Scientist: How does a small helical binder cover exposed hydrophobic side chains on a protein's strands while also satisfying the charges and backbone groups around them? That is the problem posed by this bacterial cupin type-2 domain-containing protein.

Target: MEPVNIENLKQFSKEGFRPNIIYMGTRFKIPLICMEDGQFIPPHPSAAGIFYVVEGTAEFTIVGEVKEVGAGSIVIASHGTERGIKAKGRLVVIAFHIT

Starting minibinder: MTIEELLEKAEKKLKEYEELMKKPPKKDPEKAQDDYEFGKMVYKNYMLIAKKYLEKGPKGSSVSEEEVINMLNQLIKVLEFLIKELKEDIEENQ

Here is the predicted structure of the unmutated complex.
Amino acid sequence: MEPVNIENLKQFSKEGFRPNIIYMGTRFKIPLICMEDGQFIPPHPSAAGIFYVVEGTAEFTIVGEVKEVGAGSIVIASHGTERGIKAKGRLVVIAFHIT
Amino acid sequence: MTIEELLEKAEKKLKEYEELMKKPPKKDPEKAQDDYEFGKMVYKNYMLIAKKYLEKGPKGSSVSEEEVINMLNQLIKVLEFLIKELKEDIEENQ
């Protein structure tokens, strides 16, 4: 399988966040989430997830607790926990949904 | 295909997916639910962007016609993958 460079995959829209799907597999999915300032993904339960902040600043909400994290941060949400993301400025997050 | 035709195709795919989700039992119901929630998130977001493009036109949108077509094609492929996985997960002799 060929390596993926995300530099040319960062895509944004003012109408809503862009979850560019880098990989779709049986055991995991990889969206590259690009968000403009103030866009957000409301807290919701989902598969176990690993989120790496590629650039920008995010407010992650995990089970009602808000944590602000910057580039280089890893956020982990176990299966079924509510998680949300709010962009503070332009944000790029790579997510790994473990299914 | 036109944006309108792709929207209709995506809508039909989600309807097919939702009908398959009604079929019990599933071999791995947790994974089936997780996959479905993932597919709905992509569907909801991409359909919003595409519908706003049609309402506002090219000049009123932050995305190009080509970008909308690419997003909808990706959405359809995502749904097709998830539907195939779900069909393989549904138990045959119940």

Colleague: The structures and outcomes here all come from prediction, with no assay behind them. At the start, binder helix 2 lays F38 against target I21, M24, K29, P31 and H97. Helix 3 runs alongside, and the connecting loop meets target S13 to E15.

Scientist: The first round swaps binder residues K31H+G60A+E67A. What happens?

Colleague: The modelled interface deteriorates sharply. Binder K31 had hydrogen-bonded to the backbone of target T26, E67 formed a salt bridge with target R18, and G60 grazed target E15. Alanine cannot keep that bridge, but the variant has no reliable placement, so the cause stays open.

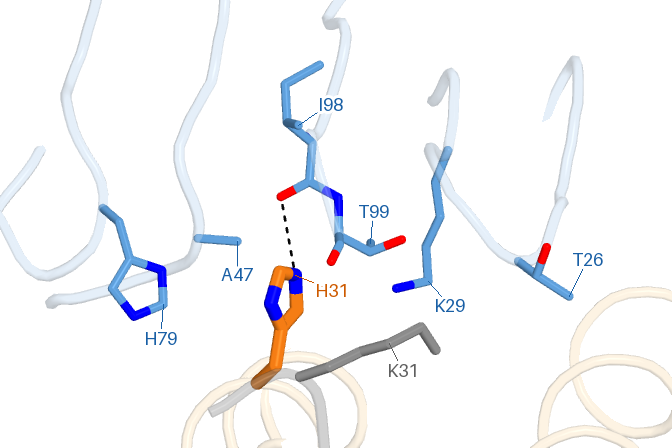
K31H near target T26, K29 and T99, with the old side chain gray, the new one orange and target residues blue. In every panel, a dashed line is a polar contact in that particular model; the text counts only contacts that most of the models share.

Scientist: What about D34W+Y46F+M71Q?

Colleague: The modelled interface deteriorates a great deal. On helix 2, W34 keeps the hydrogen bond to target H79 and spreads onto P45, S46 and G80. On helix 3, Q71 adds a hydrogen bond to target R18. But F46 lacks the tyrosine hydroxyl and loses its bond to the backbone of target P19. That may matter, though the swaps cannot be separated.

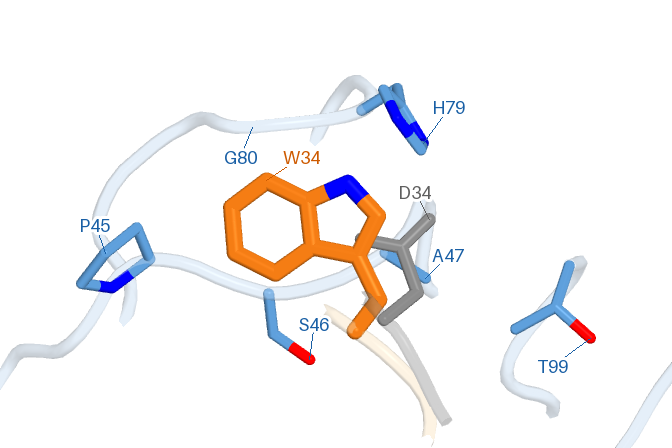
D34W beside target P45, S46, A47 and H79.

Scientist: And a larger ring, F38W?

Colleague: The modelled interface holds about level, and the starting design stays. Tryptophan keeps target I21, M24, K29 and H97 but leaves P31. Binder I49 shifts from target E15 and G16 to R18. The bulk seems tolerated here, without benefit.

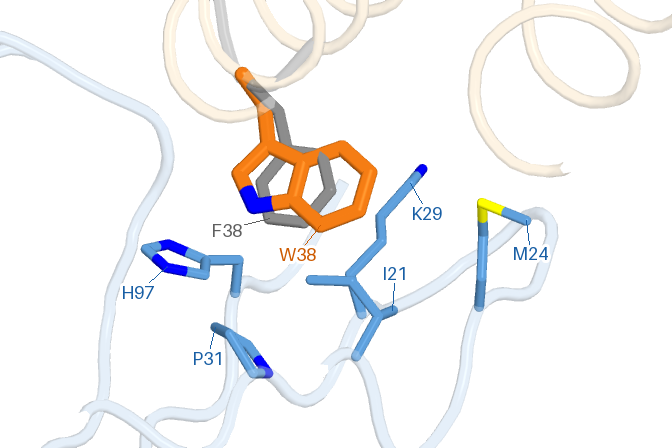
F38W among target I21, M24, K29, P31 and H97.

Scientist: How does L48V+I49Q+E85R fare?

Colleague: The modelled interface deteriorates heavily. Position 48 of the binder only brushes target E15 either way. Q49 gives up isoleucine's fit against target E15 and G16 for a hydrogen bond to S13. On helix 3, R85 bonds to the backbone of target G25 and T26 but brings positive charge near K29. Lost packing and repulsion are both plausible causes.

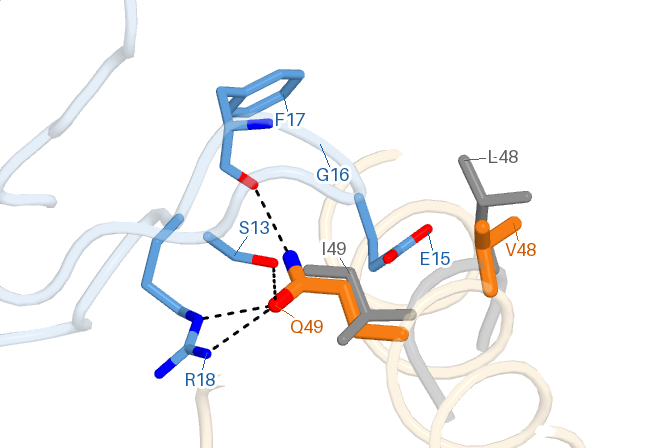
I49Q and L48V near target S13, E15 and G16.

Scientist: Next is K31V+Y46W+E67W.

Colleague: The modelled interface deteriorates severely, with no trustworthy docking. The original side chains bonded to the target's T26 backbone, P19 backbone and R18, respectively. Valine cannot donate a side-chain hydrogen bond, and tryptophan carries no charge to pair with arginine, but the new contacts are unknown.

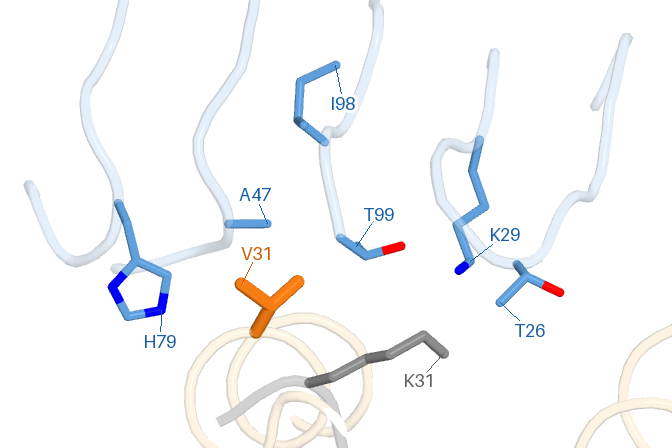
K31V near target T26, K29 and T99, with the variant laid onto the earlier design's pose.

Scientist: What does L82I do?

Colleague: The modelled interface clearly improves, and this becomes the running best. Leucine on helix 3 rested against target M24, whereas isoleucine hardly reaches it. Binder F81 gains target T26 and D34 gains T99, while V78 loses I21. Branching closer to the backbone may let neighbouring residues settle differently, since the local contact alone doesn't explain the gain.

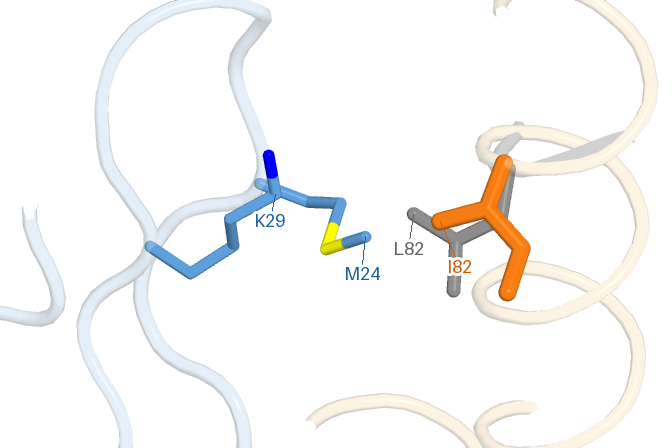
L82I near target M24 and K29.

Scientist: With I82 in place, what about D34F?

Colleague: The modelled interface plainly deteriorates. Aspartate hydrogen-bonded to target H79 and touched A47 and T99. Phenylalanine lies against target S46, A47 and H79, but cannot make that bond and loses T99. Farther off, binder Q74 loses its bond to target N20. A small polar group may suit this edge better than a ring.

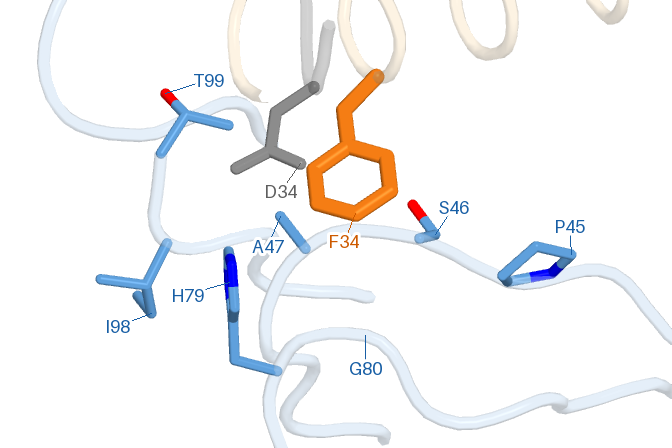
D34F beside target S46, A47, H79 and T99.

Scientist: And E30L+F38Q+V78L?

Colleague: The modelled interface deteriorates steeply. Binder L30 still touches target H79, and L78 extends from target M24 to I21 and K29. Q38, however, only skims target K29 and H97, leaving the hydrophobic patch that phenylalanine covered. That is the likeliest cause, although it isn't isolated.

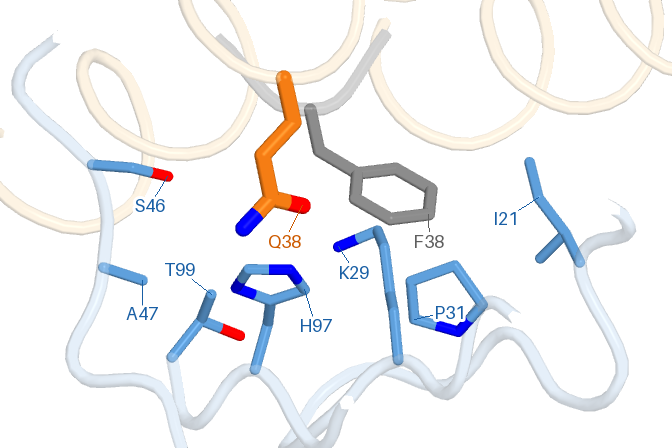
F38Q near target I21, K29, P31 and H97.

Scientist: Leucine is hydrophobic. How does F38L do alone?

Colleague: The modelled interface deteriorates sharply, and the binder adopts a different pose. Leucine touches target P19, I21 and P31, having lost M24, K29 and H97. Hydrophobicity alone seems insufficient. The broad, flat ring probably helps fix the binder's position.

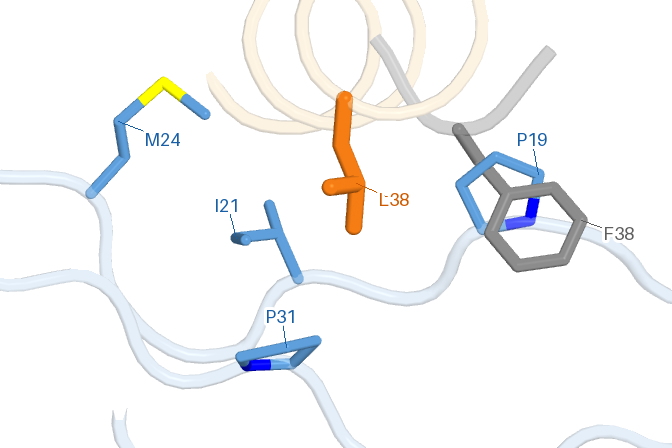
F38L near target P19, I21, M24 and P31, with the old binder laid onto the new pose.

Scientist: What comes of E30Q+S62A+V63S?

Colleague: The modelled interface deteriorates distinctly. Binder Q30 still meets target H79. In the loop, S62 had hydrogen-bonded to target E15 and the K14 backbone, and V63 touched target S13. Both replacements merely graze E15. Losing the serine hydroxyl plausibly loosens the loop, though the other swaps may contribute.

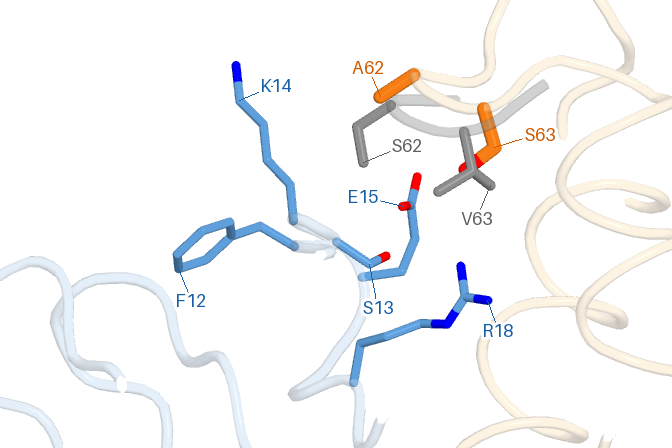
S62A and V63S near target S13, K14 and E15.

Scientist: And E30R+E37D+S61T?

Colleague: The modelled interface improves plainly, so all three join I82 in the running best. R30, on helix 2, adds a hydrogen bond to target H79, which glutamate only touched. T61, with its extra methyl, sits more fully against target E15. D37 stays marginal near target P45 and S46, and binder V63 loses target S13. The gains at opposite ends of the site could both help, but neither can take the credit alone.

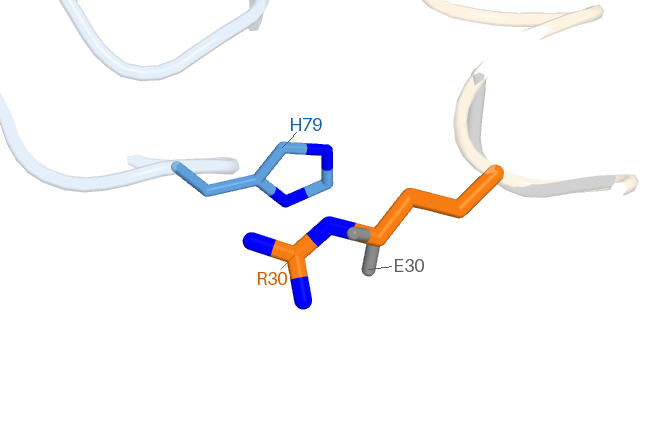
E30R beside target H79.

Scientist: From there, what about D35G+F38Y+M41V?

Colleague: The modelled interface deteriorates greatly. Binder G35 loses aspartate's salt bridge to target K29, and glycine tends to destabilize helices. Y38 retains only target K29 and H97. V41 touches target P42 and H44, where methionine covered F17 and P19. Helix 2 thus gives up both charge pairing and hydrophobic cover.

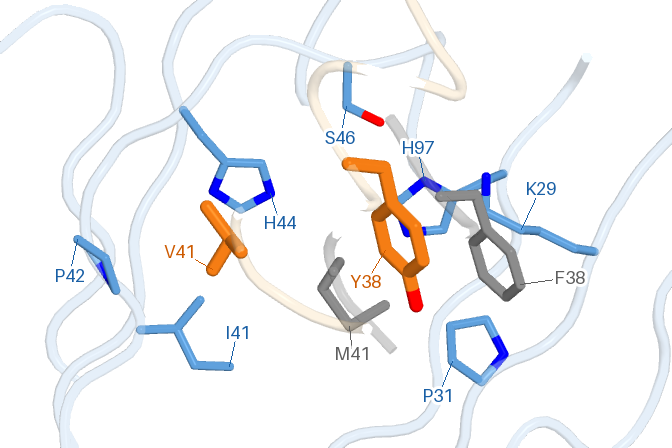
F38Y and M41V near target K29, P31, P42, H44 and H97.

Scientist: What does F38Y do by itself?

Colleague: The modelled interface deteriorates clearly, though less than with the combination. Tyrosine keeps phenylalanine's partners except target I21. On helix 3, binder Q74 loses its bonds to target N20 and the I21 backbone, and E67 loses its bridge to target R18. The hydroxyl may fit poorly and displace that helix.

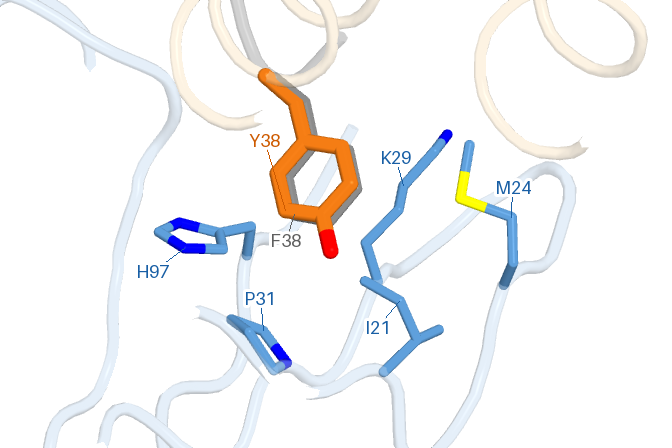
F38Y among target I21, M24, K29, P31 and H97.

Scientist: How about R30F+I49M+I82V?

Colleague: The modelled interface deteriorates by a wide margin. F30 lies against target S46, A47 and H79 without arginine's hydrogen bond. Binder D34 also loses its H79 bond, turning to target K29, S46 and A47. M49 trades target E15 for S13 and R18, while V82 remains at the fringe of target M24. Leaving H79 without these partners may be costly.

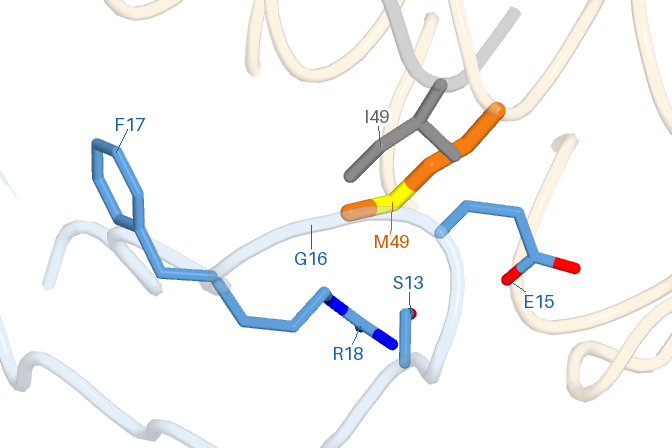
I49M near target S13, E15, G16 and R18.

Scientist: Then N45E+Y46R+E85R?

Colleague: The modelled interface deteriorates strongly. Binder E45 still touches target F17. R46 keeps the bond to the target P19 backbone but loses the ring's contact with that proline. R85 again bonds to the backbone of target G25 and T26, with its charge near K29. Hydrogen bonds may not make up for lost packing and repulsion.

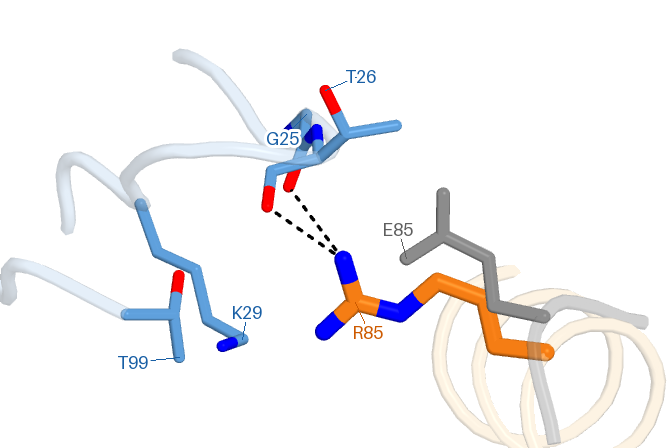
E85R near target G25, T26 and K29.

Scientist: What happens with D34P?

Colleague: The modelled interface deteriorates drastically, and the pose shifts. Aspartate's contacts with target A47, H79 and T99 vanish, and proline finds no lasting partner. Binder R30 also loses its bond to H79. Proline lacks the backbone hydrogen a helix needs, so it probably distorts helix 2 as well.

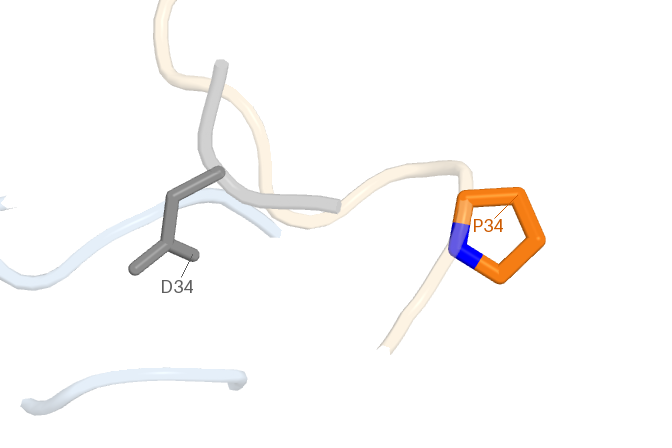
D34P, with the old binder laid onto the new pose and no target residue close enough to be drawn.

Scientist: And K31D+F81L+I82H?

Colleague: The modelled interface deteriorates sharply, leaving no dependable pose. Binder K31 had touched target T26, F81 covered target M24, G25 and T26, and I82 lay at M24's edge. Aspartate might be expected to relieve repulsion from target K29, but any benefit is hidden in a combination that also removes the F81 ring.

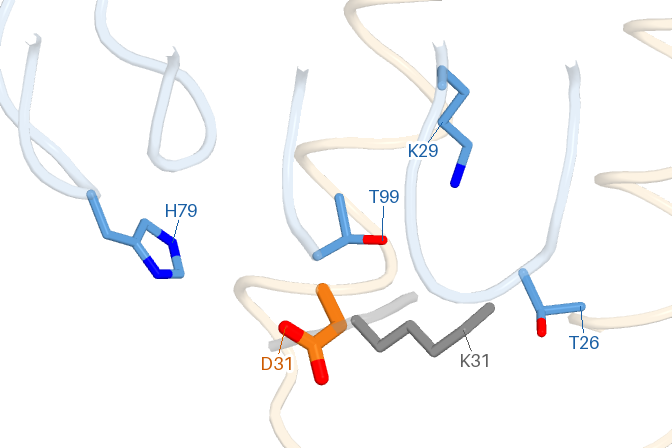
K31D near target T26, K29 and T99.

Scientist: What about D34Q+M71K+I82D?

Colleague: The modelled interface deteriorates badly, despite new polar contacts. Binder Q34 bonds to target H79 and the S46 backbone, and D82 forms a salt bridge with target K29. K71 bonds to target Q11 and the P19 backbone but puts positive charge beside R18, where methionine was neutral. Binder F38 loses target M24, and R30 loses its H79 bond. Charges near the hydrophobic patch may cost more than they return.

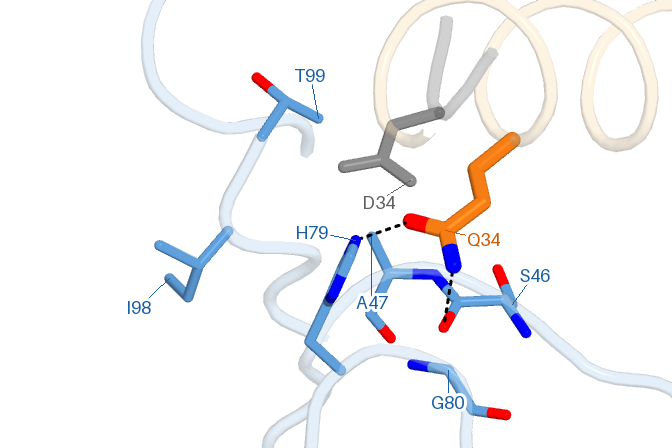
D34Q beside target S46, A47, H79 and T99.

Scientist: How does F38W behave in the running best?

Colleague: Here the modelled interface plainly deteriorates. Tryptophan keeps target I21, M24 and K29 but loses both P31 and H97, and binder M41 leaves target P19. The same swap was neutral in the starting design, so room for the larger ring seems to depend on the rest of the binder.

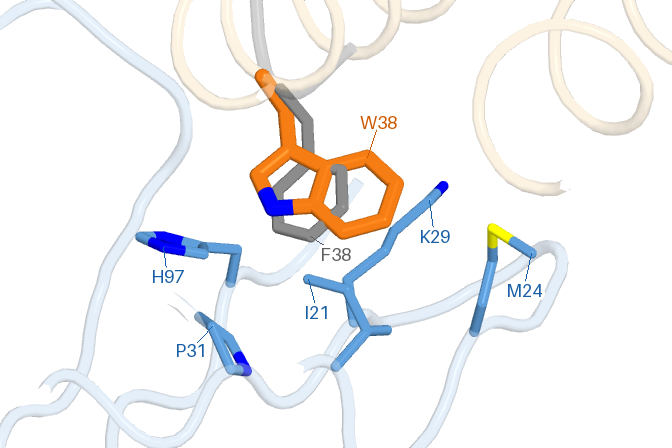
F38W near target I21, M24, K29, P31 and H97.

Scientist: Which design comes out best overall?

Colleague: The one carrying E30R+E37D+S61T+L82I. Its predicted interface is confident and far better than the starting one.

Final minibinder: MTIEELLEKAEKKLKEYEELMKKPPKKDPRKAQDDYDFGKMVYKNYMLIAKKYLEKGPKGTSVSEEEVINMLNQLIKVLEFIIKELKEDIEENQ

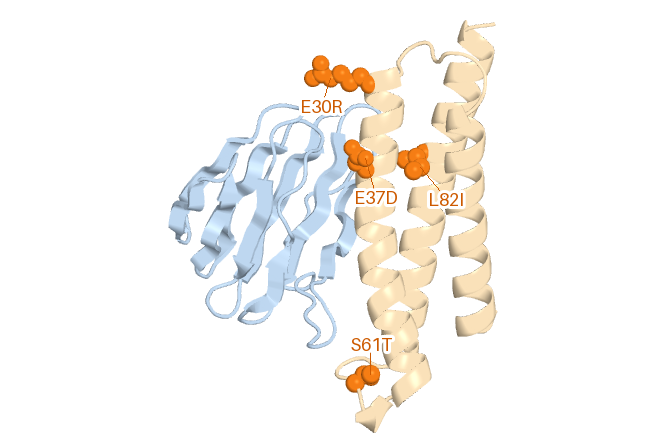
The final complex, with the target pale blue, the binder pale orange and side chains that differ from the start as orange spheres.

Scientist: So what does this target want from a binder?

Colleague: The predictions favor phenylalanine at binder position 38, spanning target I21, M24, K29, P31 and H97. Binder M41, V42, V78 and F81 extend the hydrophobic cover, and isoleucine is preferred to leucine at 82. Near target H79, they favor a small polar residue, D34, with R30 alongside.

The other preferences rest on combined swaps and are less certain. The best design pairs binder D35 with target K29 and E67 with target R18. It uses binder Y46 to both cover and hydrogen-bond to target P19, and E85 to bond to target T26. Binder K31 also stays against T26, while I49, T61 and the S62 hydroxyl meet the target loop around E15.

The predictions argue against shrinking, enlarging or adding polarity to the ring at 38, and against phenylalanine or proline at 34. More tentatively, they disfavor positive charge at binder 71 or 85, and trading hydrophobic cover for extra hydrogen bonds.